Designing a minibinder for a kinase-like protein from Gloeophyllaceae

Target, a Gloeophyllaceae kinase-like protein: MNHRNVLQCYGLCWNFGPFPGLVIPFCENGNILQYLSRHPDVDRVQLLIEVSAGLQYLHSNDVVHGDLRACNILIDQQGTPRLSDTGLCYVLSEADFTRISTGGVCRWTAPEVLLDESIEIPFTSRSDIYAFGMTILEVFTGQIPFHHIRQDSAVIFAVIGGARPHRSEGQMDDSIWEIIESCWATNPKDRPNASVVHRWLSCILSQQLFAHPGF

Starting binder: MSTRKSGAEQLREFMPDEPGPLIIPFGPPDPDDPNIRYIPILVLSADGEVLRQLTVTITIDDDGDADTVVTEDDDPPEIDELDIELFPEQ

A model of the two together, with the target as the first chain:
């Protein structure tokens, strides 16, 4: 499978390290948050359109990402975002590694997944969309979901009880916030699929171009 | 003293101007010491030769915060010592 917004694994190396090594391209600009911190003038909507295209590609091929968050969106040399779930995330971001032993991805995890005590209910394309809503929030705020709550267990209880992150003033347009809220709907059937989110983001970009004429 | 480079910034310092792929073990962290992880990385040239081997050392404090140090290892393997299986193009 090959798409410009998905990090391609070229192969395996069977005799390097304790697990088979992945042969992957280097994304020199790090993850999307690191990139935006160094390039604050880059259009966040444009990056998110491309991320949604990568997610749509995976879902159209019946592939669930399962770990969508900003640290797993790498930026290549050309400034193109690529979805990743490789070990490179562990190397590039100290914050991501700190969550491994405690279920540290709960802040991007849909409530129906958090409630499942069995291993029979896997991540789904709809739980990916929930995670994408949290990822859009990260991209605009620069902070993990529920950053004011230090304990992961408290976040889990809040989400199961219906809580969602609060909107901070001035960080994004109403149209972006509406997309985020649609993505993290409690009922998975109420969440948009990736192609719908891609279309909504593309519409926002078109409106920005018409709202800023060359006068 | 307090100007810590991220793992990405440290890794970039070892990359050539025209990097080839990386080879990196994929999988969960080794549980032998839950507070320290060593991740080896091979850096290849665009021509597919091994340029260097790195070790990423991640130390996790009691609060779950990580500190990352990237160092260069001695005596990287030659490319012909590696058992590489490339996926076919689609």
């Amino acid at each position: 499978m090959n798409h410009r917004n998905v990090l391609q694994c070229y192969g395996l190396c069977w005799n390097f390290g304790p697990f088979p090594g992945l042969v992957i391209p280097f994304c020199e600009n790090g993850n999307i948050l690191q990139y935006l911190s160094r390039h604050p003038d880059v259009d966040r909507v444009q990056l998110l359109i491309e991320v949604s295209a990568g997610l749509q590609y995976l879902h159209s091929n019946d592939v669930v990402h399962g770990d969508l968050r900003a640290c797993n969106i790498l930026i290549d040399q050309q400034g193109t975002p690529r979805l990743s779930d490789t070990g490179l995330c562990y190397v590039l971001s100290e914050a991501d590694f700190t969550r491994i032993s405690t279920g540290g991805v709960c802040r991007w995890t849909a409530p129906e997944v958090l409630l499942d005590e069995s291993i029979e209910i896997p991540f789904t394309s709809r739980s990916d969309i929930y995670a994408f809503g949290m990822t859009i929030l990260e991209v605009f705020t620069g902070q993990i979901p529920f950053h004011h709550i230090r304990q992961d267990s408290a976040v889990i209880f809040a989400v199961i009880g219906g809580a969602r992150p609060h909107r901070s003033e001035g960080q994004m347009d109403d149209s972006i916030w509406e997309i985020i809220e649609s993505c993290w709907a409690t009922n998975p059937k109420d969440r948009p699929n990736a192609s719908v989110v891609h279309r909504w983001l593309s519409c926002i970009l078109s409106q920005q171009l018409f709202a800023h004429p060359g006068f | 003293m307090s100007t810590r480079k991220s793992g990405a910034e440290q890794l970039r310092e070892f990359m050539p101007d025209e990097p080839g792929p990386l080879i990196i073990p994929f999988g969960p962290p080794d549980p032998d010491d839950p507070n320290i992880r060593y991740i080896p990385i091979l850096v290849l040239s665009a021509d597919g030769e091994v340029l260097r081997q790195l070790t990423v050392t991640i130390t996790i404090d009691d609060d779950g915060d990580a500190d990352t140090v990237v160092t260069e290892d001695d005596d990287p393997p030659e490319i012909d010592e590696l058992d590489i299986e490339l996926f076919p193009e689609q």

All structures here are computed, so every effect on binding is a prediction rather than a measurement.

Design 1 mutates the binder with L22->F, D67->W, L82->M and L86->I. L22 makes a backbone hydrogen bond to target I24 and touches F26, L82 meets target C13, L86 meets target Y10, and D67 has no steady partner. The calculation strongly disfavors the set. F22 touches target I24 and P25 but loses the backbone bond, M82 loses its contact, and I86 moves to target V23. Disrupted strand pairing is a plausible cause.

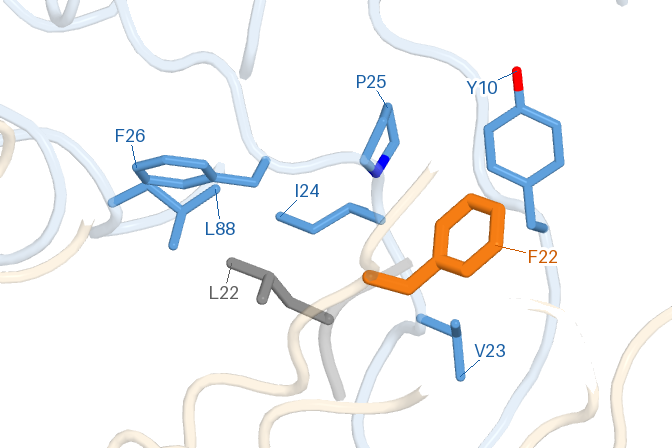
L22->F near target I24, P25 and F26, with the old side chain gray, the new one orange and the target blue. Only one of the repeated predictions is pictured each time, with dashes for its possible hydrogen bonds; the text counts only contacts that most of the models share.

Design 2 tries L42->A and I58->V. L42 rests on target F16, and I58 on target Y90 and F97. The calculation is indifferent. A42 still reaches F16 and V58 keeps F97, suggesting that neither position needs its full bulk.

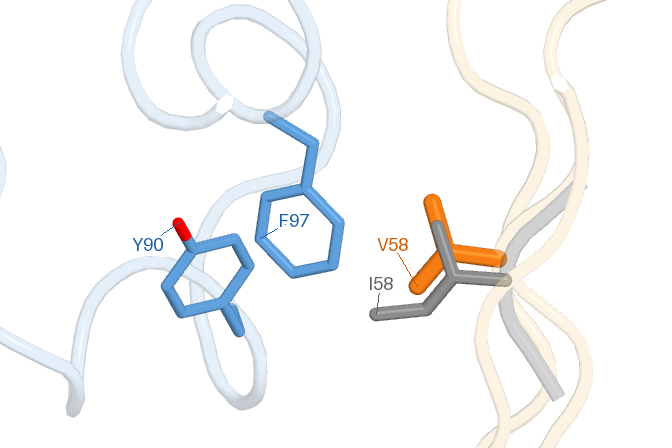
I58->V beside target Y90 and F97.

Design 3 combines G7->Y, P40->D and I84->K. G7 grazes target V91 and E94, P40 lies against target F16, and I84 against target C13. This design is heavily disfavored, and no reliable binding pose emerges. Crowding at position 7, or charges placed against nonpolar surface, could be responsible.

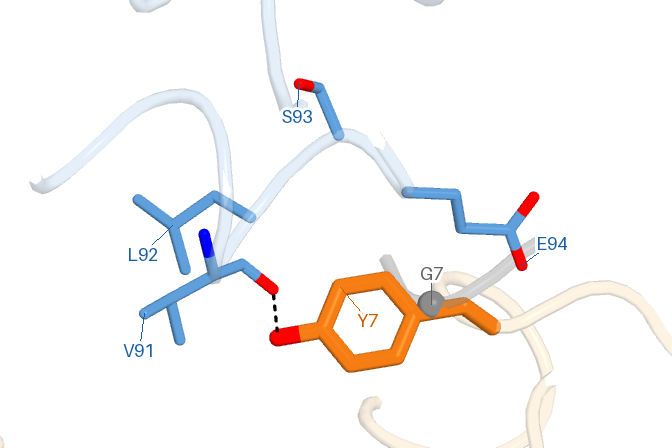
G7->Y near target V91, L92 and E94.

Design 4 makes G20->V and F87->L. G20 brushes target F26, while F87 covers target C9 through L12 and bonds to the Y10 backbone. The prediction hardly moves. V20 adds a backbone bond to F26 and L87 retains everything except L12, so small gains and losses may cancel.

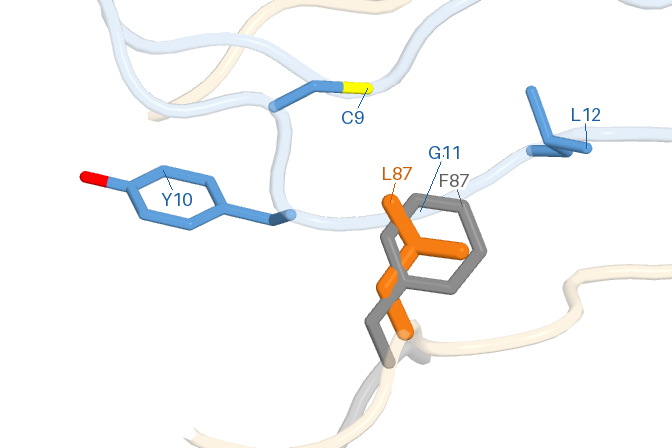
F87->L along target C9, Y10, G11 and L12.

Design 5 introduces R37->Q, D83->K and E85->K. R37 leans on target F97, D83 contacts target W14 and N15, and E85 hydrogen bonds to target L12 and W14. The result is neither favored nor disfavored. Q37 only skims F97, but both lysines preserve the backbone bonds to W14 and L12. Such bonds need no particular side chain, which probably explains why two charge reversals are tolerated.

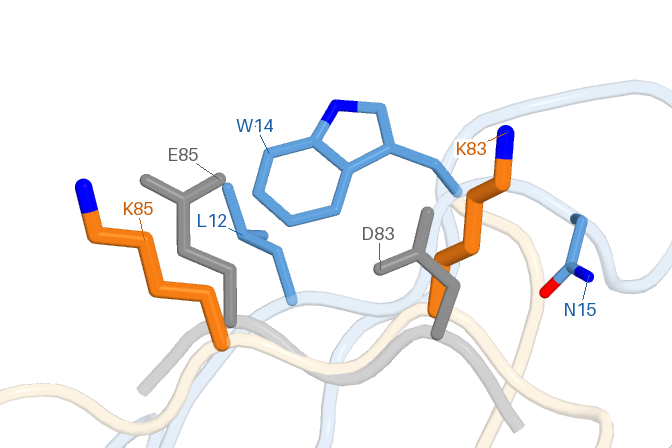
D83->K and E85->K beside target L12, W14 and N15.

Design 6 pairs G20->H with E85->R, changing the glycine near target F26 and the glutamate bonded to target L12 and W14. The calculation disfavors it. H20 rests on F26, R85 behaves much as lysine did, and contacts with target V23, V91 and N15 disappear elsewhere. Since lysine was tolerated at 85, positive charge alone seems an unlikely explanation.

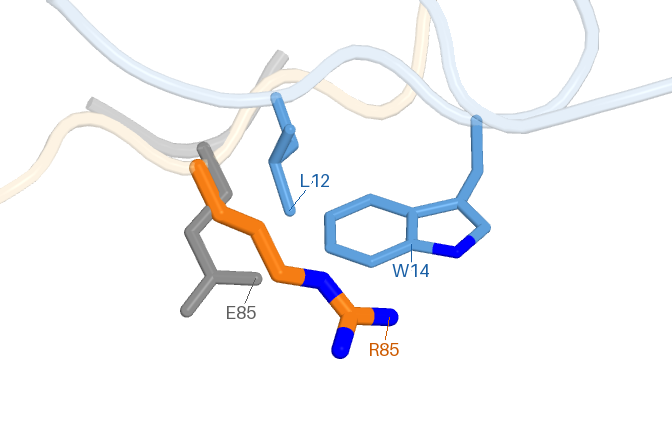
E85->R beside target L12 and W14.

Design 7 carries Q53->R, I60->L, D63->F and I84->M. The original residues touch target F16, F97, R150 (faintly) and C13, respectively. It comes out level with the starting binder. R53 and F63 have no steady partners and L60 loosens from F97, so those contacts appear dispensable here. M84 keeps nonpolar contact with C13.

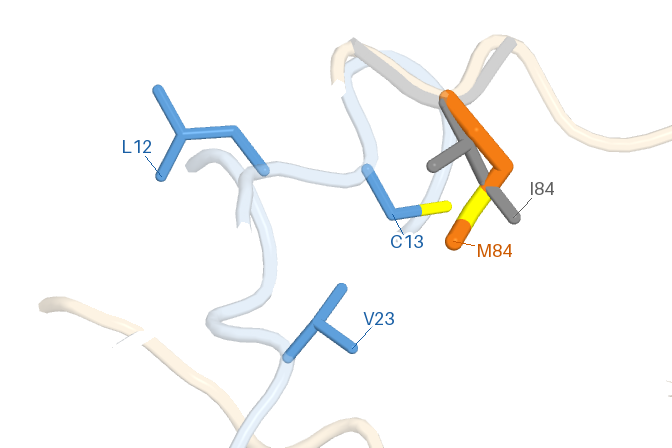
I84->M near target L12, C13 and V23.

Design 8 makes R12->F, P25->W and P40->R. R12 bonds to the backbone of target E28 but sits near the like-charged target R38, and both prolines touch target F16. The calculation favors this set, and it becomes the working design. F12 lies on target F26 and L92. W25 spans target C13, F16 and G21 and bonds to the N15 backbone, while R40 bonds to the F16 backbone. Binder A8 also gains a backbone bond to target V91. Greater nonpolar burial and relief of repulsion probably help, though no single mutation can take the credit.

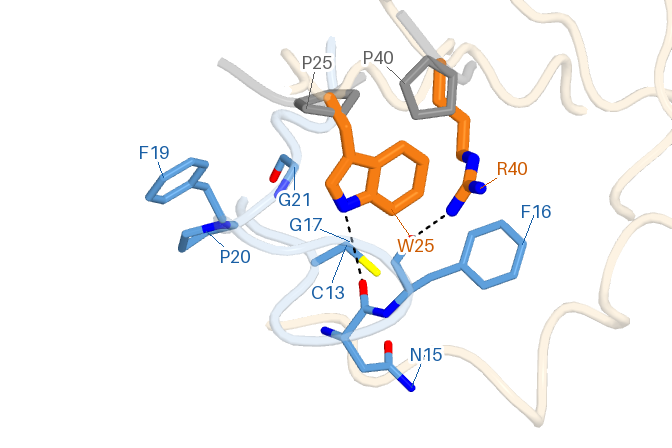
P25->W and P40->R around target C13, N15, F16 and G21.

Design 9 adds K5->I, P77->L, L86->I and F87->M to the working design. K5 has no steady partner, P77 touches target F16, L86 touches target Y10, and F87 covers target C9 through L12. The combination is strongly disfavored. I86 barely reaches Y10, M87 gives up C9, and the binder shifts, pulling A8 off target V91 and L92. L86->I also appeared in design 1, which makes it a suspect, although it is never tested alone.

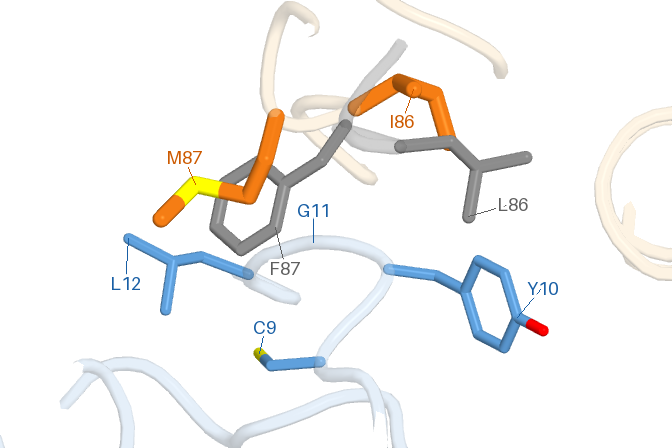
F87->M and L86->I along target C9, Y10, G11 and L12.

Design 10 tries I24->S, R40->D and L42->F. Binder I24 nestles among target L22, I24 and L88, while R40 and L42 both contact target F16. These mutations are disfavored. S24 keeps the backbone bond to L22 but none of the packing, D40 loses its hydrogen bond, and F42 finds no steady partner. Two hydrophobic patches are left less covered, which likely accounts for the decline.

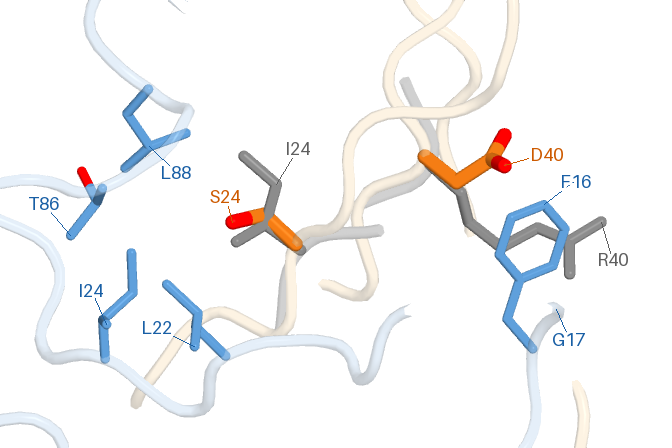
I24->S and R40->D near target L22, I24, L88 and F16.

Design 11 combines F12->M with I24->S. F12 sits on target F26 and L92, and binder I24 on the patch around target L88. The calculation disfavors the pair. M12 trades L92 for target E28, and S24 again holds only its backbone bond. Both serine designs suggest that strand pairing cannot replace a hydrophobic side chain here.

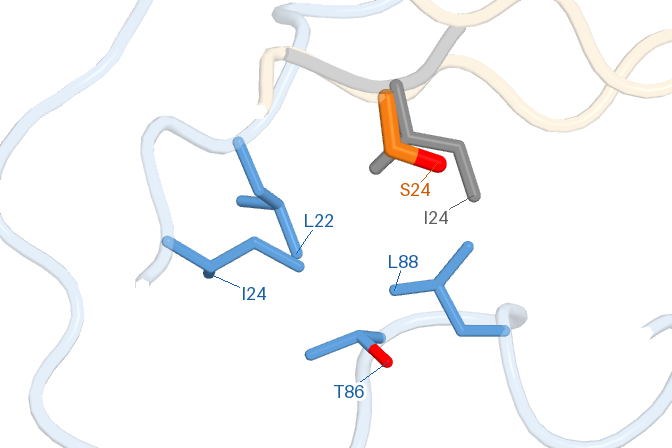
I24->S facing target L22, I24, T86 and L88.

Design 12 makes L11->F and I60->E, where L11 touches target V91 and I60 touches target I100. This pair is favored and joins the working design. F11 reaches target F26 and L92 as well as V91, E60 makes only glancing contacts, and binder D65 gains a salt bridge to target R150. The larger ring plausibly fills the hydrophobic surface better, though E60 may contribute too.

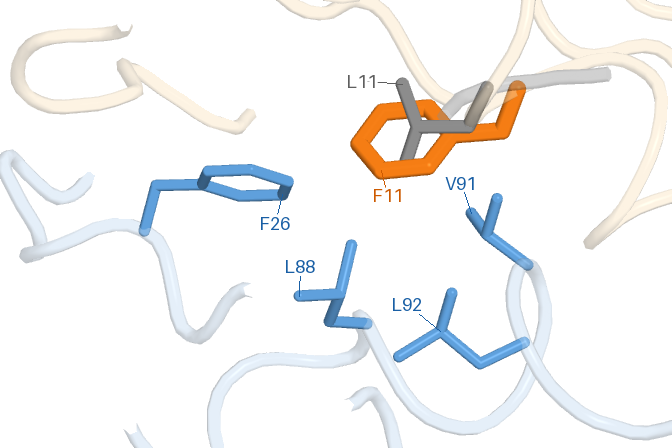
L11->F among target F26, L88, V91 and L92.

Design 13 tests A66->V and E81->D. A66 rests on target F97, and the backbone of E81 bonds to target N15. The calculation shows no real preference, so neither mutation is kept. D81 preserves the bond, as expected for a backbone interaction. V66 only grazes the target loop, a loss perhaps offset by new contacts from E60 to target R99 and I100.

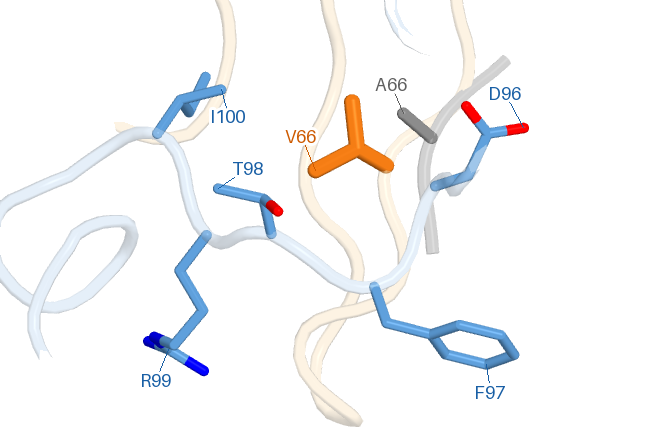
A66->V beside the target loop from D96 to I100.

Design 14 introduces M15->F and W25->L. M15 lies on target F26, while W25 covers target C13, F16 and G21 and at this stage bonds to the F19 backbone. The change is sharply disfavored. F15 moves to target Y10, L25 loses C13 and the hydrogen bond, and the binder shifts, loosening A8 and F11. Leucine lacks tryptophan's broad ring and NH donor, but either mutation could drive the shift.

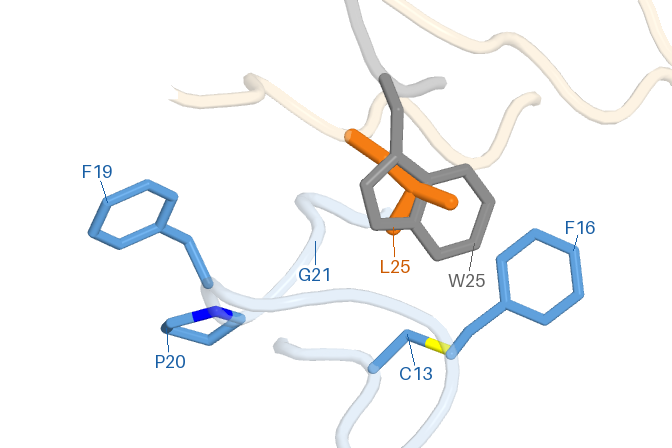
W25->L near target C13, F16, F19 and G21.

Design 15 combines F26->I, G27->L, L42->M and A66->V. Binder F26 touches target Y90, G27 has no steady partner, L42 touches target F16, and A66 touches target F97. The calculation favors the set, and all four mutations are kept. M42 stays on F16, while I26, L27 and V66 make only faint contacts. The benefit may be indirect, since binder I24 gains target T86 and G87 and binder I39 gains target Y90.

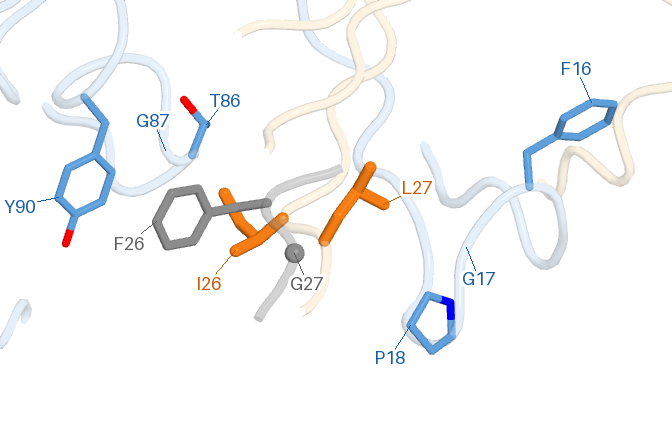
F26->I and G27->L near target F16, P18, T86 and Y90.

Design 15 is the best overall, carrying the mutations of designs 8, 12 and 15. It is strongly favored over the start, with a confidently predicted interface.

Final binder: MSTRKSGAEQFFEFMPDEPGPLIIWILPPDPDDPNIRYIRIMVLSADGEVLRQLTVTITEDDDGDVDTVVTEDDDPPEIDELDIELFPEQ

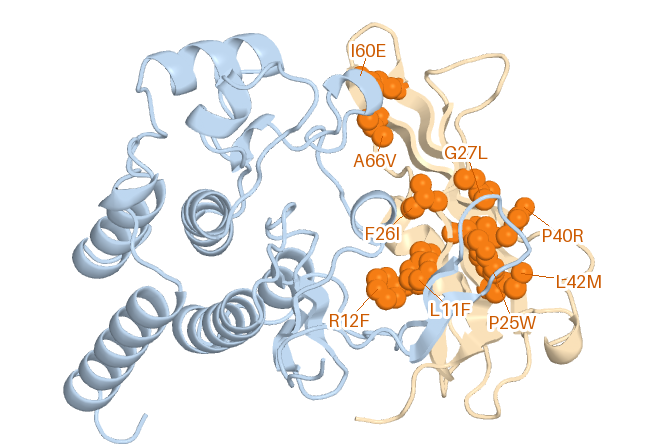
The final complex, with the target pale blue, the binder pale orange and the mutated side chains as orange spheres.

The predictions favor a binder that pairs its backbone with the target's strands and covers the neighboring hydrophobic patches. Binder positions 22 and 24 bond to target I24 and L22, and positions 83, 85 and 87 bond to target W14, L12 and Y10. Charge seems flexible at 83 and 85, whereas 24 appears to need a hydrophobe such as isoleucine.

On target F26, V91 and L92, the favored binder has phenylalanines at 11 and 12, with methionine at 15 also on F26. Around target F16, it has tryptophan at 25 and arginine at 40, both bonding to the target backbone. Leucine at 22 and 86 and a nonpolar residue at 84 are worth preserving.

Disfavored designs carried serine at 24, aspartate at 40, isoleucine at 86, phenylalanine at 22, or leucine at 25 together with phenylalanine at 15. Each came with other mutations, so these are cautions inferred from combinations. Above all, the predictions argue against changes that break the strand pairing or pull the binder's helix away from target V91 and L92.